The target was a DUF5678 domain-containing protein: MEKETFISKIEEERLKAEKGSLTEKLSEIADFVKEKYGANIWFVEIMGKRHSYIAGHKEESFLPAEVIYLSERYAVVSNEWEKIKEKEAVVNLCKVTVSE

The starting nanobody, numbered sequentially along its chain, was: EVQLLESGGGLVQPGGSLRLSCAASGFTFSDSAMSWVRQAPGKGPEWVSGIDDDGGSTYYARSVKGRFTISRDNSKNTLYLQMNSLRAEDTAVYYCARTYFYEDDDPSPGYYTYRGQGTLVTVSS

In silico complex, binder last:
């Protein structure tokens, strides 16, 4: 009983730490993309019918954007994909990052 | 293939009414939030109104609140915008859009990934 409850609490704390680390890694990617291409990208967690912002340079104005799914849980969004010359390399990096 | 087809636009006098429709296909309409977006000549797009996937929550821009009513019929895959007390500044091409809302903000339109070709609303004497 207590051992299984204790394990569940450890897993919850590990998941929170992993999400914090993921947020930092994704923010670094977004900063790199902004610096190299002048483009905003941001990351969301897919929460059913809504998206939860987790990292990056989110556009606040209502604009058309392209969503690229990284996994069943995460996506990267931008209204400026055309500015990113190495788009496929950036997206692949994002996919690897969310799968760790 | 996602398709959104707007209809119901036209020429109307100030104070008049129009009802816009948007027929959706190529995706599970009942799982998607939807918005109306308008673009007046020479201006950028402006979010007008939004509605959650089940129709339980509706959202309006300040400029149209109280005059416009968004609705949907998920059995017909159709989005509607009832526009009352129309003004000249409502003149625009109106688009329906498949929308993602952010979980934290209300009304927070977030962004859209697809829109139709639009229907023109002209409000003029």
């Amino acid at each position: 009983m207590e051992k299984e409850t204790f394990i569940s609490k450890i897993e919850e704390e590990r998941l929170k730490a992993e999400k914090g680390s993921l947020t930092e890694k994704l923010s670094e990617i977004a900063d790199f993309v902004k610096e190299k291409y002048g483009a905003n990208i941001w990351f969301v967690e897919i929460m059913g019918k809504r998206h939860s912002y987790i990292a990056g340079h989110k556009e606040e104005s209502f604009l058309p954007a392209e969503v690229i799914y990284l996994s069943e849980r995460y996506a990267v969004v931008s209204n400026e994909w055309e500015k990113i010359k190495e788009k496929e390399a950036v997206v692949n990096l994002c996919k690897v990052t969310v799968s760790e | 293939e996602v398709q959104l087809l707007e209809s119901g636009g036209g020429l109307v006098q100030p104070g008049g009414s129009l009802r816009l429709s948007c027929a959706a296909s190529g995706f599970t309409f009942s799982d998607s939030a939807m918005s109306w977006v308008r673009q007046a000549p020479g201006k950028g797009p402006e979010w007008v109104s939004g509605i959650d996937d089940d129709g339980g929550s509706t959202y309006y821009a300040r400029s149209v609140k109280g005059r416009f009513t968004i609705s949907r019929d998920n059995s017909k895959n159709t989005l509607y915008l009832q526009m009352n007390s129309l003004r000249a500044e409502d003149t625009a091409v109106y688009y329906c859009a498949r929308t993602y809302f952010y979980e934290d903000d209300d009304p927070s339109p977030g962004y859209y990934t697809y829109r139709g070709q639009g229907t023109l609303v002209t409000v003029s004497s």

Every structure and every effect on binding described here was computed rather than measured.

The first candidate, G110I, was predicted to weaken binding. Gly110, in the binder's CDR3, only grazed target Ser61 and Phe62, and with isoleucine there the complex could not be modelled reliably. The loop may need glycine's small size or backbone freedom. The starting design remained the template.

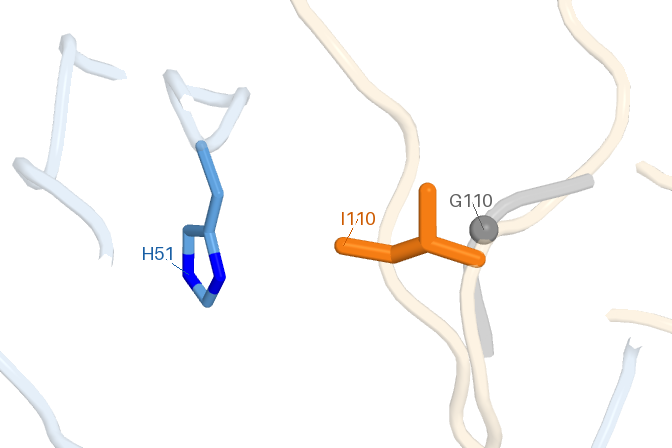
G110I beside target His51, with the old side chain in gray, the new one in orange and the target residue in blue. Here and below, any dashes link polar atoms that lie close in one sampled model; only those that persist from model to model count as bonds in the text.

With P109S, predicted affinity increased. Pro109 in CDR3 had rested against target Phe62, whereas serine made no lasting contact. Binder framework Pro45 now met Phe62, while binder Tyr112 lost target Leu63 and Pro64. Removing the rigid proline may have let the loop settle differently. This became the template.

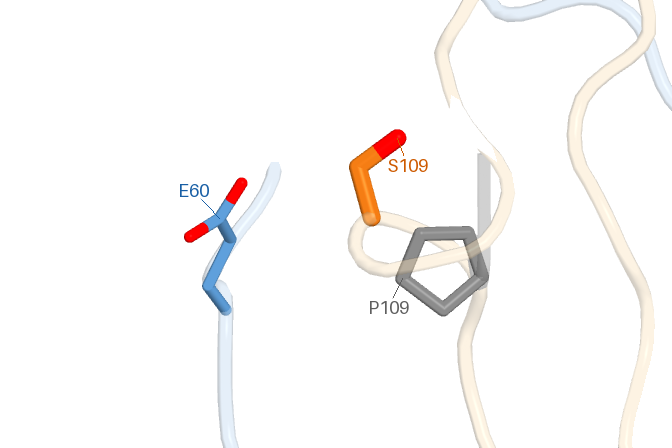
P109S near target Glu60, with the old binder superimposed on the new pose.

Y111V was predicted to weaken binding greatly. Binder Tyr111 had lain against target Trp42, Val67 and Val77 and hydrogen-bonded to His51. Valine gave no dependable pose, probably because it could neither span that hydrophobic patch nor supply the hydrogen bond.

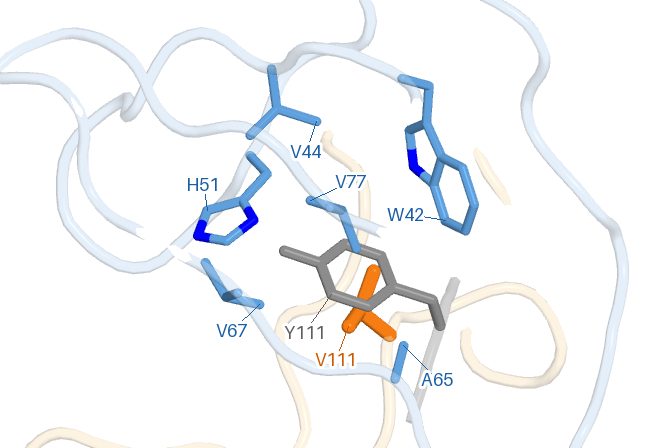
Y111V among target Trp42, Val44, His51, Ala65, Val67 and Val77.

E103D was predicted to strengthen binding and was carried into the template. Binder Asp103 kept the main-chain hydrogen bond to target His51 and added packing against Ser52. The charge was unchanged, so the shorter side chain presumably fitted better beside this strand.

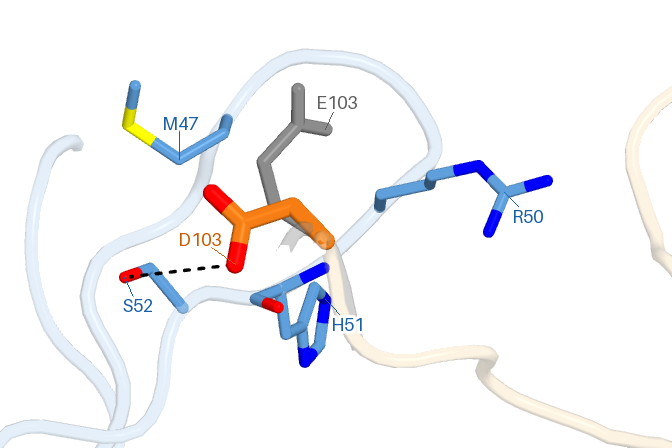
E103D with target Met47, Arg50, His51 and Ser52.

Predicted affinity decreased sharply with F101L. Leucine preserved the backbone bond to target His51 but lost the packing on Arg50. Binder Tyr59 also lost its hydrogen bond to Arg50, and target Phe62 exchanged binder Val37 and Tyr95 for Trp47. An aromatic face may hold the arginine in a way that leucine cannot.

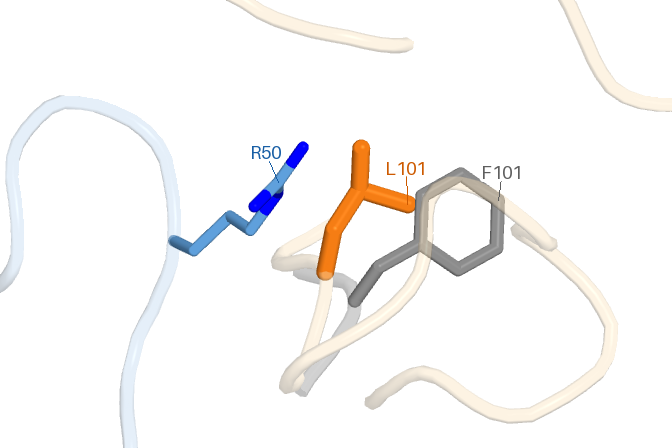
F101L next to target Arg50.

T113L decreased predicted affinity. At this CDR3 position, threonine and leucine alike only brushed target Pro64, Ala65 and Val67, so the contacts did not explain the loss.

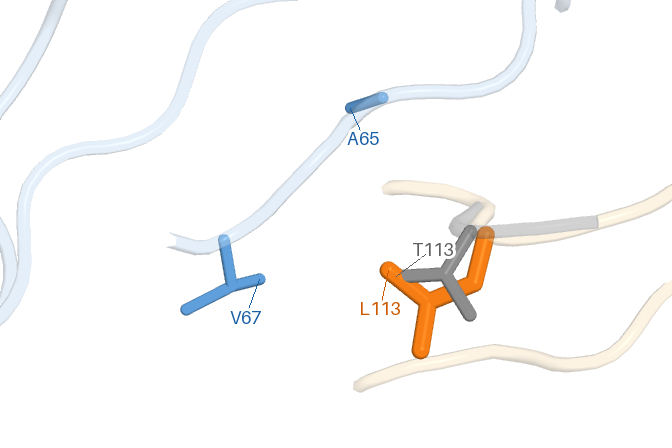
T113L beside target Ala65 and Val67.

The candidate Y100F+F101W+D103I was predicted to weaken binding markedly. Binder Phe100 still lay against target His51 and Val67 but lacked the hydroxyl that had bonded to Tyr69. Binder Trp101 kept the old contacts, and Ile103 added one with target Met47. The larger ring or the lost charge may have mattered, but the effects could not be separated.

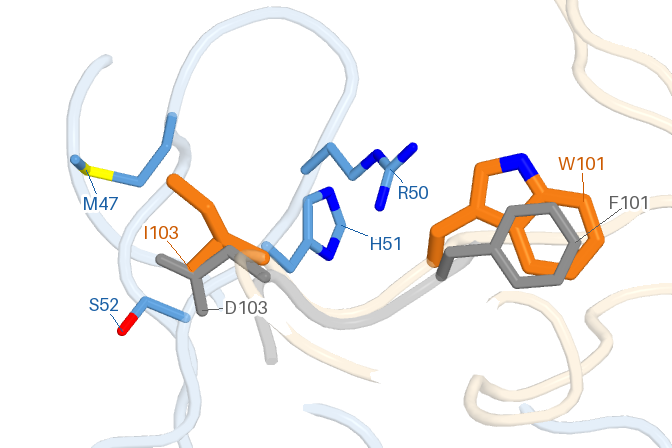
D103I and F101W with target Met47, Arg50, His51 and Ser52.

For S30D+D31Y+Y102I, predicted affinity decreased. In CDR1, Asp30 made no stable contact and Tyr31 just reached target Lys49. Binder Tyr102 had hydrogen-bonded to target Trp42, made a backbone bond with Arg50 and leaned on His51, Tyr53 and Lys58; isoleucine retained only Lys58. Binder Asp103 also lost its main-chain bond to target His51.

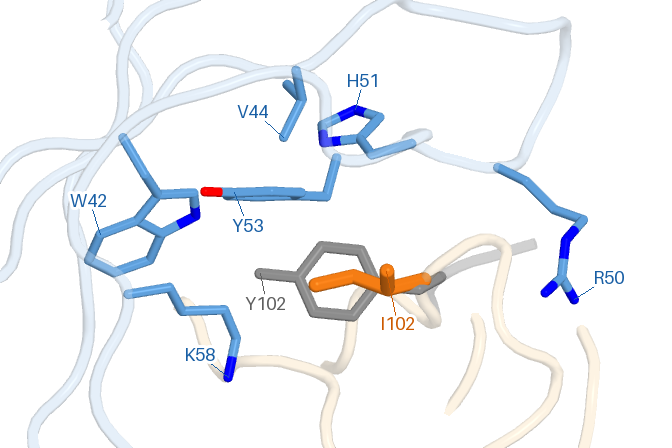
Y102I among target Trp42, Val44, Arg50, His51, Tyr53 and Lys58.

Y100S left predicted affinity essentially unchanged. Serine gave up the hydrogen bond to target Tyr69 and the packing on His51 and Val67, merely skimming His51. Those contacts apparently contributed little on balance. The template kept Tyr100.

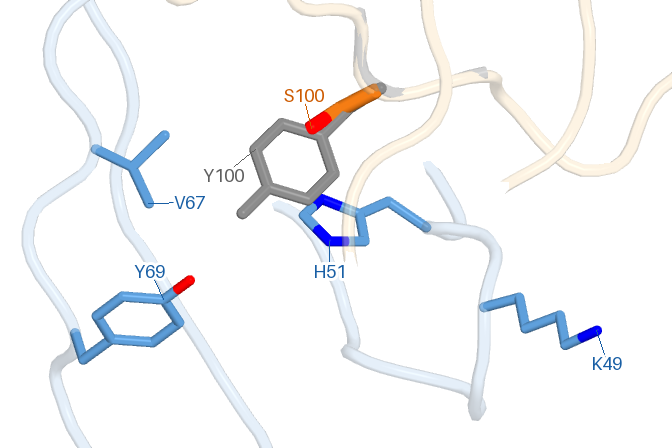
Y100S with target Lys49, His51, Val67 and Tyr69.

On its own, Y102I was predicted to weaken binding severely. Isoleucine touched target Tyr53 and Lys58 but lost the bonds to Trp42 and Arg50, and binder Asp103 again lost its bond to target His51. New contacts, including a salt bridge from binder Asp104 to target Arg50, did not compensate. The β-branched side chain may have disturbed the loop's pairing with the target strand.

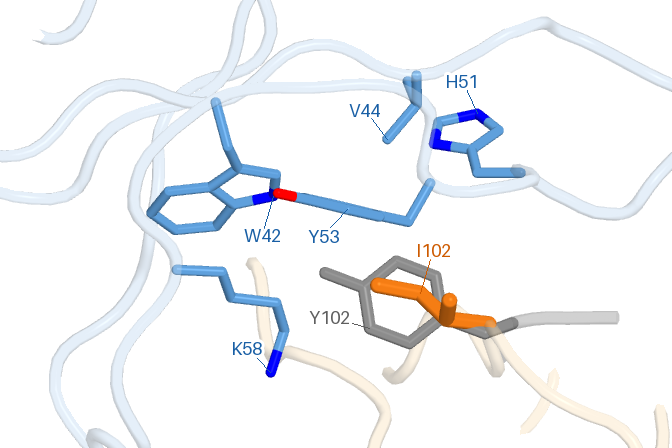
Y102I with target Trp42, Val44, His51, Tyr53 and Lys58.

Y102V+Y111N+Y112E brought a large decrease in predicted affinity, and no credible pose emerged. Three interface tyrosines went at once, including binder Tyr112, which had lain on target Phe62 and shared a backbone bond with Ala65. Given Y111V, losing Tyr111 may have been enough, though this candidate could not show it.

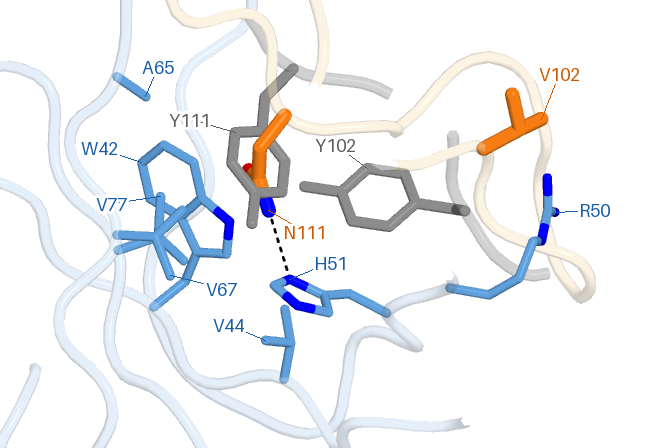
Y111N and Y102V among target Trp42, Arg50, His51, Val67 and Val77.

F101E+Y102S+Y112W was predicted to weaken binding greatly. The binder could not be placed with confidence, so there were no new contacts to read. Removing the Phe101 ring from target Arg50 was a plausible cause, in line with F101L, but the other substitutions may have contributed.

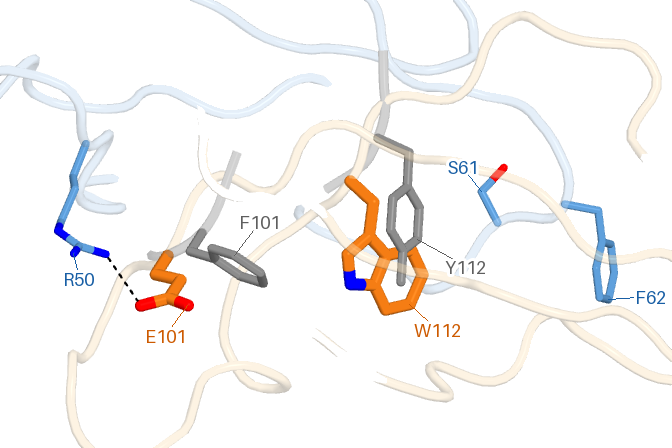
Y112W and F101E with target Arg50, Ser61 and Phe62.

With D52E+Y102S+Y112I, predicted affinity increased, and all three substitutions entered the template. Glu52 in CDR2 maintained the salt bridge to target Arg50, while binder Ser102 made only glancing contacts. Binder Ile112 kept its hold on target Phe62 and Ala65 and added Leu63 and Pro64. Binder Ser109 and Gly110 gained backbone bonds to target Lys58, and binder Trp47 replaced Pro45, Tyr95 and Ala97 against Phe62. A better fit to this hydrophobic target loop may have offset the loss of Tyr102, although no substitution was tested alone.

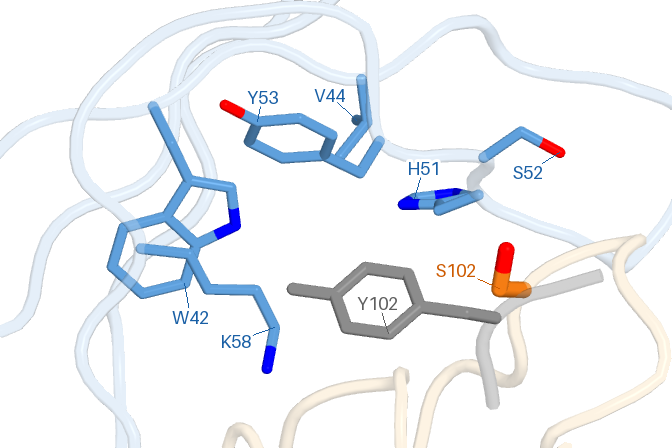
Y102S among target Trp42, Val44, His51, Ser52, Tyr53 and Lys58.

Y100D decreased predicted affinity steeply and left no trustworthy pose. Binder Tyr100 had contacted target His51 and Tyr69. Since serine had been tolerated in the previous template, the likelier problem was a negative charge near a largely nonpolar surface, rather than the missing ring.

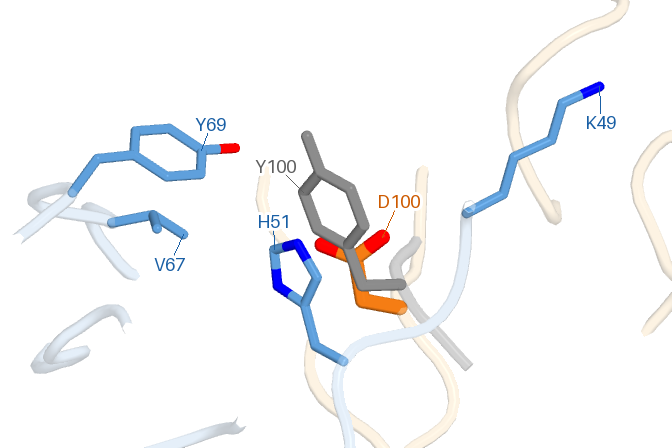
Y100D with target Lys49, His51, Val67 and Tyr69.

The candidate S109G+G110R+T113S was predicted to weaken binding drastically, and its complex could not be modelled convincingly. Binder Ser109 and Gly110 had both made backbone bonds to target Lys58, while binder Thr113 was peripheral. As with G110I, a bulky replacement for glycine was a reasonable suspect, though it was not isolated here.

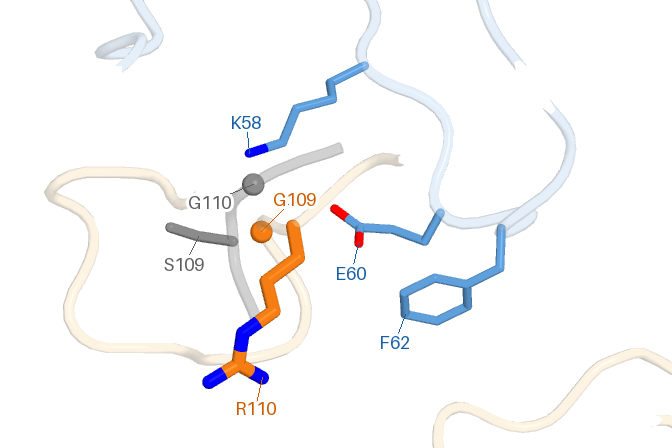
G110R and S109G near target Lys58, Glu60 and Phe62.

Predicted affinity decreased with I112F. Phenylalanine kept target Phe62 and the backbone bond to Ala65 but lost Leu63 and Pro64, and the framework contacts around Phe62 shifted. A compact aliphatic side chain seemed to suit this target loop better than a flat ring.

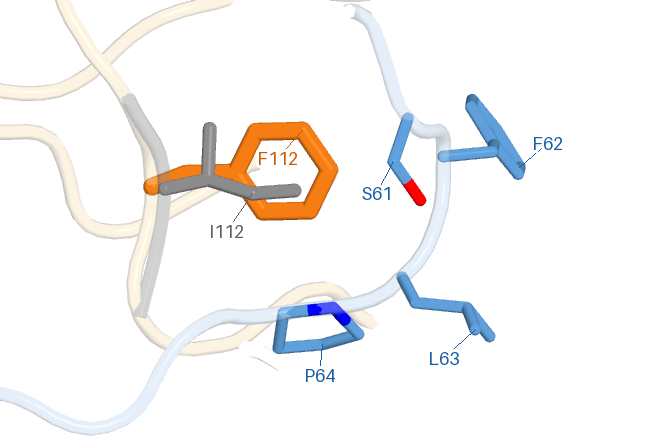
I112F against target Ser61, Phe62, Leu63 and Pro64.

D31Y+S102I+I112Y was predicted to weaken binding substantially. Binder Tyr31 found no stable partner, and Ile102 met target Tyr53 and Lys58. Binder Tyr112 kept only its backbone bond to target Ala65, while binder Phe101 lost its bond to target His51. Both CDR3 substitutions echoed earlier losses, but their shares could not be assigned.

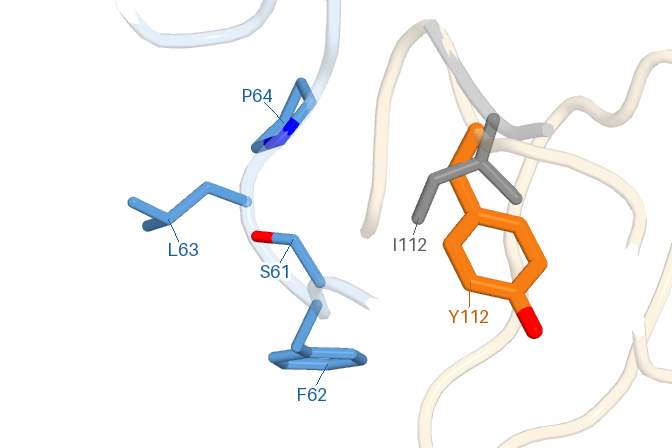
I112Y against target Ser61, Phe62, Leu63 and Pro64.

The best design carried D52E+Y102S+E103D+P109S+Y112I. Its predicted affinity was far higher than that of the starting nanobody, and its interface was modelled with moderate confidence.

Its sequence was: EVQLLESGGGLVQPGGSLRLSCAASGFTFSDSAMSWVRQAPGKGPEWVSGIEDDGGSTYYARSVKGRFTISRDNSKNTLYLQMNSLRAEDTAVYYCARTYFSDDDDPSSGYITYRGQGTLVTVSS

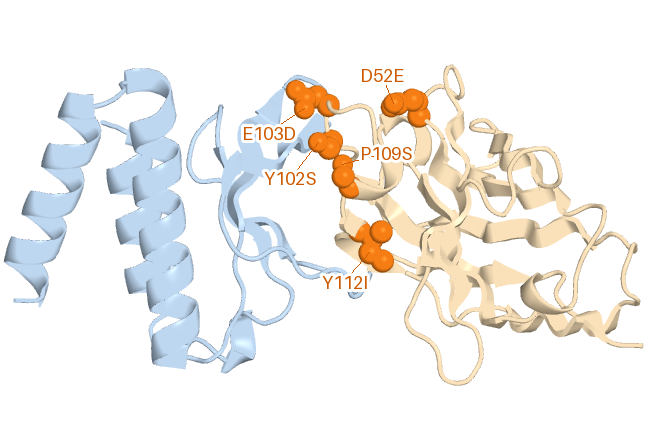
The whole final complex, with the target in pale blue, the binder in pale orange and side chains that differ from the start as orange spheres.

Overall, the predictions favored a binder whose CDR3 paired with the target backbone at His51 and Ala65 and presented two aromatic anchors: Phe101 against target Arg50, and Tyr111 across target Trp42, His51, Val67 and Val77. Acidic CDR2 residues, Glu52 and Asp53, complemented target Arg50 and Lys49. The target's Phe62 to Pro64 loop was best served by an aliphatic side chain at binder position 112, with framework Val37 and Trp47 also covering Phe62.

Elsewhere in CDR3, the predictions favored serine over proline at 109, glycine at 110, threonine over leucine at 113 and aspartate over glutamate at 103. Position 100 accepted tyrosine or serine, as did 102, although serine there succeeded only alongside D52E+Y112I. They disfavored replacing either aromatic anchor with a smaller residue, adding bulk at 110, placing aspartate at 100 and putting a β-branched side chain at 102.